Designing a minibinder against ribosome hibernation promoting factor

How can a small helical protein cover exposed hydrophobic side chains while accommodating the charged and polar groups among them? That is the problem posed by this site on ribosome hibernation promoting factor from Paenibacillus. No binder here has been made or tested; all structures and outcomes are predictions.

Target sequence: MAIHIHGKQMQLTQALQEYAQHKLGPLQQWFESPVDIQVSMAVQGHKHEQRVEVTIPYRGVVFRVEERQPDMYAAVDLVSDKLARKLRKFKEKARRKARYPHNPALLTRPESHEEATAVDEEDEFAVVRIKTVPVKPVDVDEAIWHMNMLDHQFHLFRNKASNELEVVYRRNDGTYGLITT

Starting 66-residue binder: SRDLALAKRIIEIIMRDMGFSEDQREMMQMYLEILEENAEEDPDMTFEEMMEFLQEAMDFVVPFSQ

Structure prediction before any mutation:
């Protein structure tokens, strides 16, 4: 196990690094193999808010938690507790899934998604959200190019022709799928 | 939320159409549960942010096809 601590716009004292290693080290018990624990610490804002973000990549799962406190030691304590709770939930759900039958009928929302689409088209209501990640309109061929250049399994884009959010994805046979929203 | 339900449905369609194995589906389900918890903690999370998280997750879940 390795704990990598990075300070953004702050100096990391040896005492703080040792405290974080002591507090986060026991999280290894939740994993079957050694993990790399990434810790980002920052002081932000006009009140010098202390921020801790912990990221643990493990077997295709990313466990990430963040905490903000007036005191960095308190932030480390709380982020450790929050992460332990998430890991416990994850282990409990993994244990249960072997005992319950799969029910494919619950994977599809009946009837209601068509009504939601119609409501969106008929409503004159205001902005759904003001701040979003910019999604610039492109055609489908450009979206496929972006997906392939970035080596993603799927890619969200705004289709220039429809002005709607759509998803392209790569199929196993080398063709592409398109999902309209 | 409505955005979360839409994101989940899109992922289900992709997994079915790409022929995900049971193990890959289980891994994606774990990511969906993490997303669900993140969305509860951040009610301002946008649909685009949810899809970006799931894009990263799917890129991890299909490691041997890269």
């Amino acid at each position: 196990m390795a704990i990598h601590i990075h300070g953004k716009q702050m100096q990391l004292t040896q005492a703080l690094q040792e405290y974080a290693q002591h507090k986060l080290g026991p999280l290894q018990q939740w994993f079957e193999s050694p993990v790399d624990i990434q810790v980002s610490m920052a002081v932000q804002g006009h009140k010098h808010e202390q921020r801790v973000e912990v990221t643990i990549p493990y077997r295709g799962v990313v466990f990430r938690v963040e905490e903000r406190q007036p005191d960095m030691y308190a932030a480390v304590d709380l982020v450790s507790d929050k992460l332990a709770r998430k890991l416990r939930k994850f282990k409990e759900k993994a244990r249960r899934k072997a005992r319950y039958p799969h029910n494919p009928a619950l994977l599809t929302r009946p009837e209601s998604h068509e009504e939601a689409t119609a409501v969106d088209e008929e409503d004159e209501f205001a902005v759904v959200r003001i701040k979003t990640v910019p999604v610039k309109p492109v055609d489908v061929d450009e979206a496929i190019w972006h997906m392939n250049m970035l080596d993603h399994q799927f890619h969200l884009f705004r289709n220039k022709a429809s002005n709607e959010l759509e998803v392209v994805y790569r199929r196993n046979d080398g063709t592409y799928g398109l999902i309209t929203t | 939320s409505r955005d979360l339900a839409l994101a989940k449905r899109i992922i289900e369609i992709i997994m079915r159409d790409m022929g995900f194995s049971e193990d890959q589906r289980e891994m994606m389900q774990m990511y969906l549960e993490i997303l669900e918890e993140n969305a509860e903690e951040d009610p301002d999370m946008t649909f685009e942010e949810m899809m970006e998280f799931l894009q990263e997750a799917m890129d991890f879940v299909v490691p041997f096809s890269q």

Each set of mutations is applied to the working design, the best binder so far, and judged against it.

Problem: Does the Glu37→Asp, Met58→Leu design enhance binding?

Solution: No, it reduces predicted binding, so the starting design stays. The shorter Asp37 loses a salt bridge to target Lys89, while Leu58 still rests against target Gln153 and Phe154. The binder shifts, and its Gln55 loses a hydrogen bond to target His152. These polar losses may explain the decline.

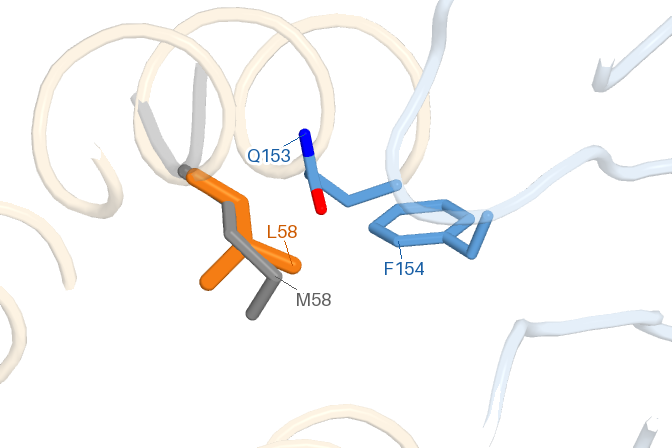
Met58→Leu is shown with target Gln153 and Phe154, with the old side chain gray, the new one orange and target residues blue. These views use one predicted model apiece and draw its polar contacts as dashes; a bond that most other predictions lack is treated as absent in the text.

Problem: How does Glu26→Ser with Pro63→Ser fare?

Solution: It fares better in the prediction and becomes the working design. The binder sits differently, and position 26 trades a glancing contact with target Lys97 for equally faint ones with Gly60 and Val61. In helix 3, where proline had no stable contact, Ser63 hydrogen-bonds through its backbone to target Lys86. Removing proline may free the backbone, though either mutation could be responsible.

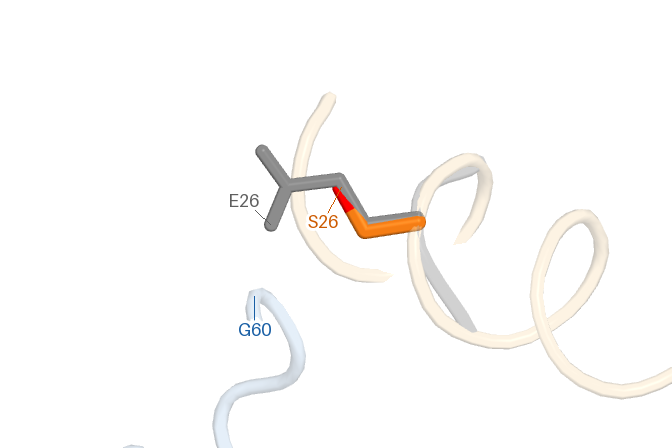
Glu26→Ser is shown with target Gly60.

Problem: Glu48→Phe with Phe64→Ala makes a better binder. Agree or disagree?

Solution: Disagree; it is predicted to bind worse and is dropped. Position 48 keeps target Val133 but exchanges Leu156 for Val135. Ala64 loses the ring's contacts with target Phe63 and Lys86, and the binder shifts, giving up helix 2 contacts with target Val61 and Phe90. Lost hydrophobic packing is a plausible cause.

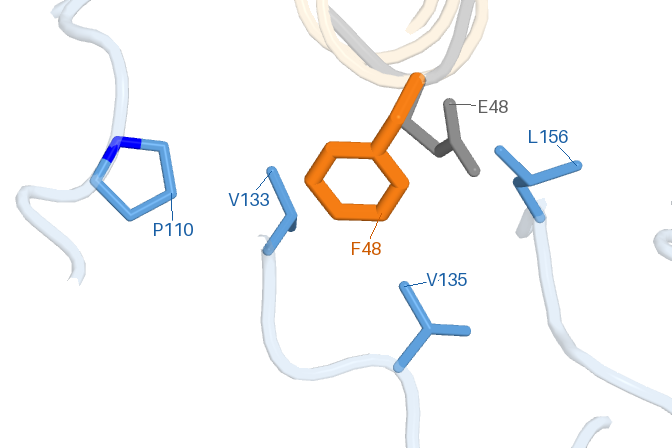
Glu48→Phe is shown with target Val133, Val135 and Leu156.

Problem: Is Leu6→Lys with Gln55→Arg worth synthesizing for tighter binding?

Solution: Likely yes; predicted binding improves, and both mutations carry forward. In helix 1, Lys6 only grazes target Thr181, which leucine pressed against. Arg55 keeps glutamine's hydrogen bond to target His152 and its packing against His152 and Phe154, but not its bond to the Phe154 backbone. Other contacts come and go, leaving no clear explanation for the gain.

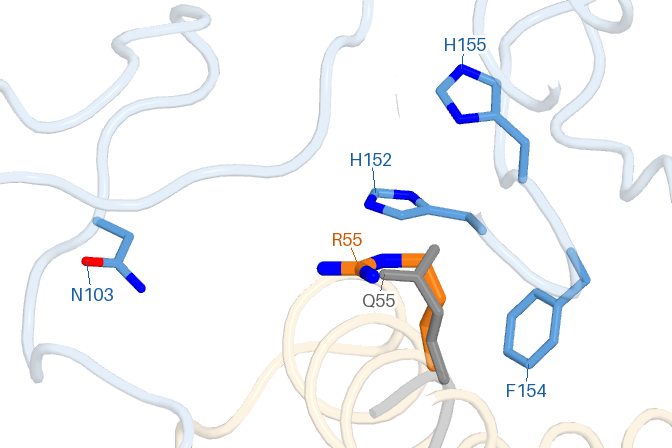
Gln55→Arg is shown with target His152, Phe154 and His155.

Problem: Does Glu49→Gln with Glu56→Gln enhance binding?

Solution: No, computed binding weakens, and the working design stands. Position 49 loses a faint contact with target Tyr100, while position 56 trades a salt bridge with target Arg96 for packing against Leu107. The binder also shifts. Negative charge on helix 3 may suit this basic stretch of the target.

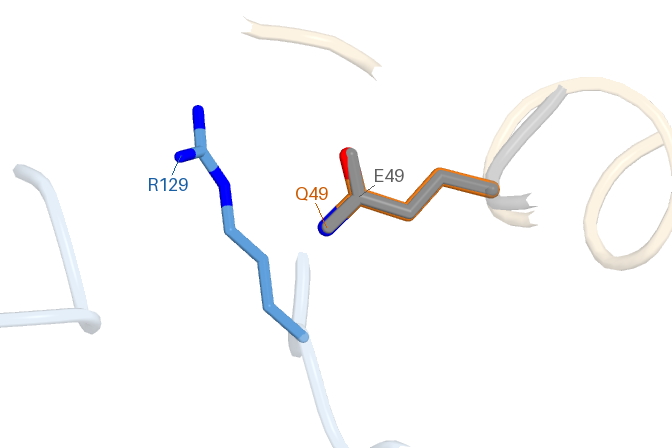
Glu49→Gln is shown with target Arg129.

Problem: How does Ile14→Val with Asp17→Arg compare with the working design?

Solution: It is predicted to fare far worse and is discarded. In helix 1, the smaller Val14 keeps target Tyr169 but loses Phe154 and Ile179. Asp17 hydrogen-bonded to target Tyr169 and paired with Arg171; Arg17 forfeits both bonds and brings like charges together. Repulsion and poorer packing probably both contribute.

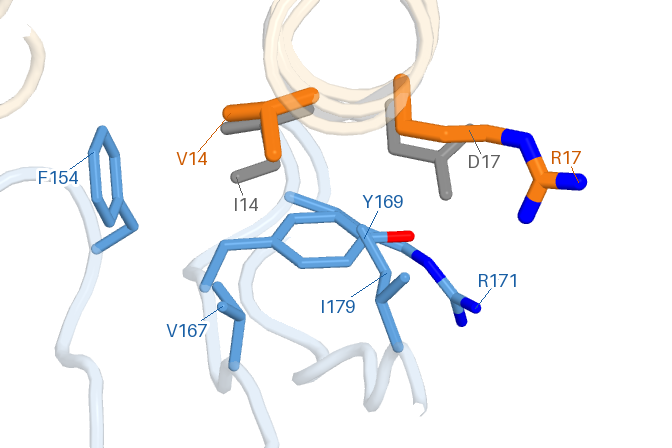
Ile14→Val and Asp17→Arg are shown with target Phe154, Tyr169, Arg171 and Ile179.

Problem: Combining Met18→Trp, Phe53→Val and Phe60→Asp improves the binder. Agree or disagree?

Solution: Disagree; modelled binding is worse, so none is kept. Trp18 leaves target Gln153 for Arg170, Arg171 and Asn172, and the previously peripheral position 53 meets target Lys97. Asp60 forms a salt bridge with target Lys93 but surrenders the ring's packing against Lys89, Phe90 and Lys93, perhaps a poor exchange.

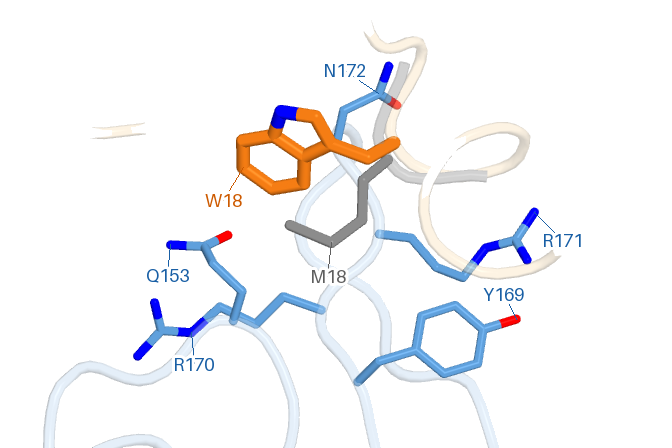
Met18→Trp is shown with target Gln153 and Tyr169 through Asn172.

Problem: Is the Tyr31→Met, Glu48→Arg, Arg55→Pro design worth making for tighter binding?

Solution: No, it is expected to bind far worse and is set aside. Met31 loses tyrosine's hydrogen bond to the target Phe90 backbone and its packing against Phe90, Lys93 and Ala94. Arg48 exchanges target Leu165 for Val135. Pro55 still touches target His152 and Phe154, but lacks the hydrogen bond and may distort helix 3.

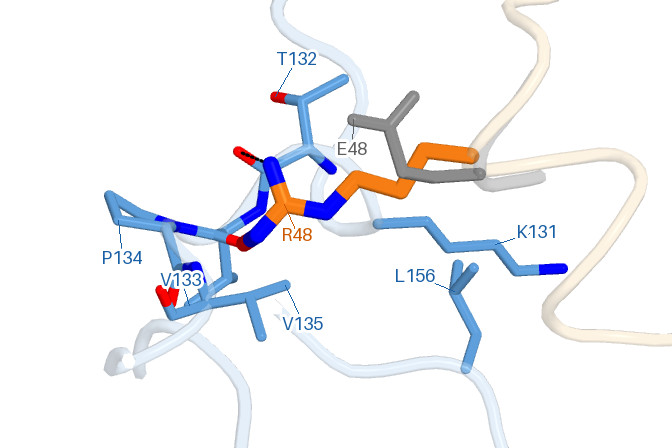
Glu48→Arg is shown with target Lys131 through Val135, and Leu156.

Problem: Does Asp44→Asn with Met45→Ala enhance binding?

Solution: No, predicted binding is essentially unaltered, and the working design stays. Neither original loop residue holds the target steadily, and of the replacements only Asn44 brushes it, at Lys131. These side chains appear to contribute little.

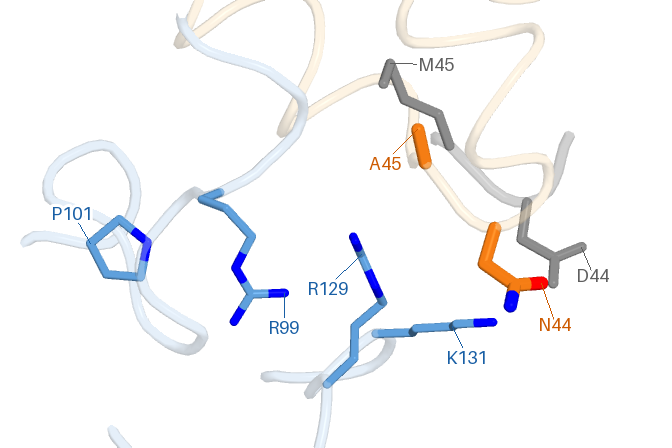
Asp44→Asn and Met45→Ala are shown with target Arg99, Pro101, Arg129 and Lys131.

Problem: How does Phe47→Leu with Leu54→His fare?

Solution: It fares worse in the model and is not kept. Position 47 moves from target Leu165 to Thr181, while position 54 still only skims target Phe154. Binder Ser26 and Met27 lose contacts too, suggesting that these helix 3 mutations disturb how helix 2 sits.

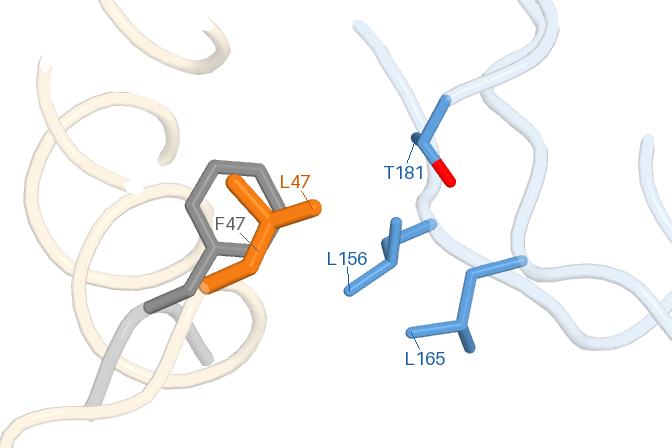
Phe47→Leu is shown with target Leu156, Leu165 and Thr181.

Problem: Met18→Gln, Asp44→Gly and Phe64→Tyr together beat the working design. Agree or disagree?

Solution: Disagree; predicted binding is about equal, and nothing carries forward. Gln18 replaces packing against target Gln153 with hydrogen bonds to Arg170 and Asn172, while position 44 remains unengaged. Tyr64 leaves target Phe63 and Lys86 for Lys89 as the binder shifts. Gains and losses may cancel.

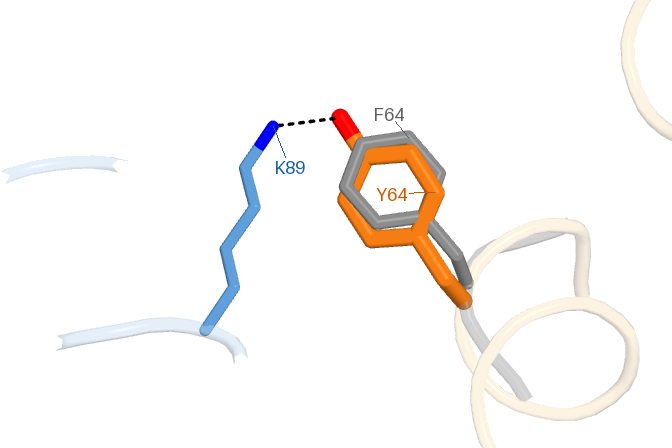
Phe64→Tyr is shown with target Lys89.

Problem: For tighter binding, is the Asn38→Asp, Met45→Gln, Arg55→Leu design worth synthesizing?

Solution: No, its prediction is far worse, and it is dropped. It cannot be placed reliably on the target, so its contacts are unknown. Binder Asn38 and Met45 had little or no contact, which casts suspicion on Leu55, whose side chain cannot hydrogen-bond to target His152.

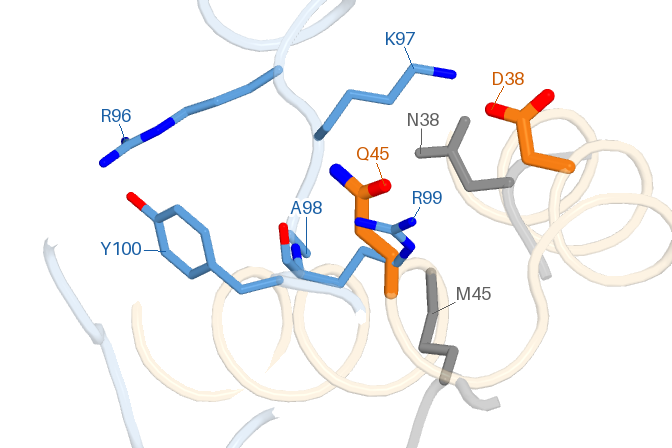
Asn38→Asp and Met45→Gln are overlaid on the working design's pose, with target Arg96 through Tyr100.

Problem: Does combining Glu49→Asn, Phe53→His and Val62→Thr enhance binding?

Solution: No, it reduces modelled binding, and the working design stands. Position 49 grazes target Thr132 instead of Tyr100, His53 loses faint contacts with target Lys93 and Arg96, and Thr62 keeps target Gln153. These differences explain little, but the binder shifts and its Asp23 loses a salt bridge to target Arg64. That bridge also vanishes in designs that fare about equally, so the cause is unclear.

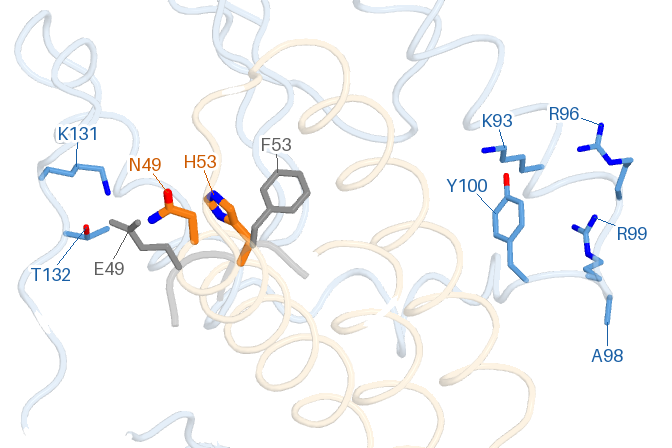
Phe53→His and Glu49→Asn are shown with target Lys93, Arg96, Tyr100 and Thr132.

Problem: How does the Ile11→Val, Met18→Arg, Glu22→Arg design fare?

Solution: It is predicted to fare better and becomes the working design. Val11 eases away from target Phe154, and position 22 remains without a stable partner. Where methionine simply lay against target Gln153, Arg18 hydrogen-bonds to it, rests on target Tyr169 and bonds through its backbone to Asn172. Arginine's long stem and polar tip may suit this mixed surface, although its effect is not isolated.

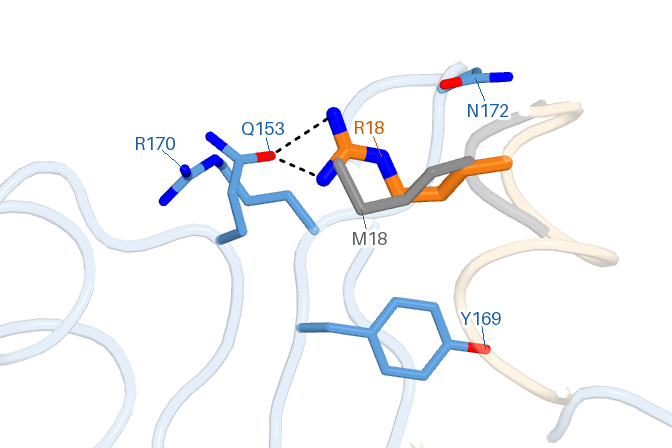
Met18→Arg is shown with target Gln153, Tyr169, Arg170 and Asn172.

Problem: Asp23→Ile, Phe47→Asn and Arg55→His make a better binder. Agree or disagree?

Solution: Disagree; predicted binding is far worse, and the design is discarded. No dependable bound arrangement emerges. The mutations remove the charge that paired with target Arg64, the ring that covered target Leu156, Leu165 and Thr181, and the arginine bonded to target His152. Any of these could matter.

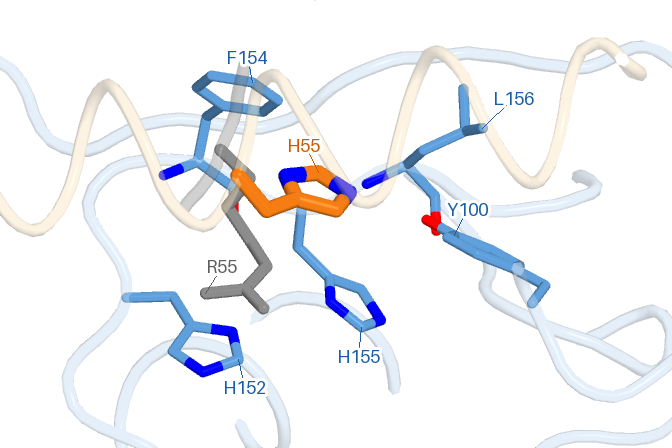
Arg55→His is overlaid on the working design's pose, with target His152, Phe154 and His155.

The best design carries Leu6→Lys, Ile11→Val, Met18→Arg, Glu22→Arg, Glu26→Ser, Gln55→Arg and Pro63→Ser. It is predicted to bind far better than the start, with a confidently modelled interface.

Final sequence: SRDLAKAKRIVEIIMRDRGFSRDQRSMMQMYLEILEENAEEDPDMTFEEMMEFLREAMDFVVSFSQ

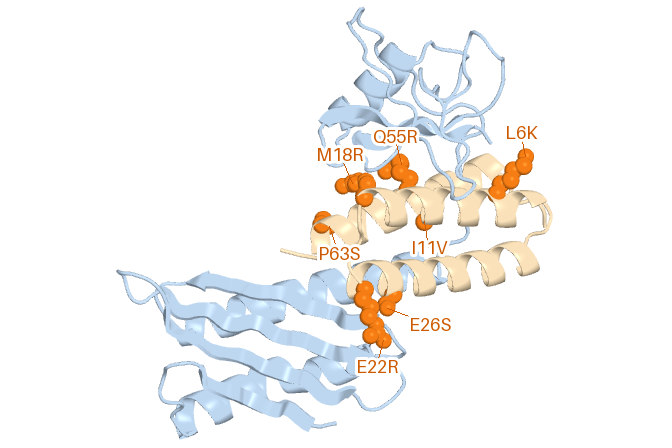
The final complex shows the target in pale blue and the binder in pale orange, with side chains that differ from the start as orange spheres.

The predictions favor a hydrophobic face bordered by matched polar groups. Binder Ile10, Ile14, Phe47, Met51 and Met58 cover the target patch around Phe154, Leu156 and Ile179. Binder Met27 and the aromatic Tyr31, Phe60 and Phe64 cover the region around target Phe63 and Phe90. At the edges, the favored design uses acidic Asp17, Asp23 and Glu56 to meet target Arg171, Arg64 and Lys93, long hydrogen-bonding Arg18 and Arg55 to reach target Gln153 and His152, and serines at 26 and 63.

Because the mutations come in groups, lessons about single positions remain inferences. The predictions argue against shrinking binder Ile14, removing the aromatic contacts, reversing the charge at 17, neutralizing it at 56, or replacing Arg55 with proline, leucine or histidine. Binder loop positions 44 and 45 appear more forgiving.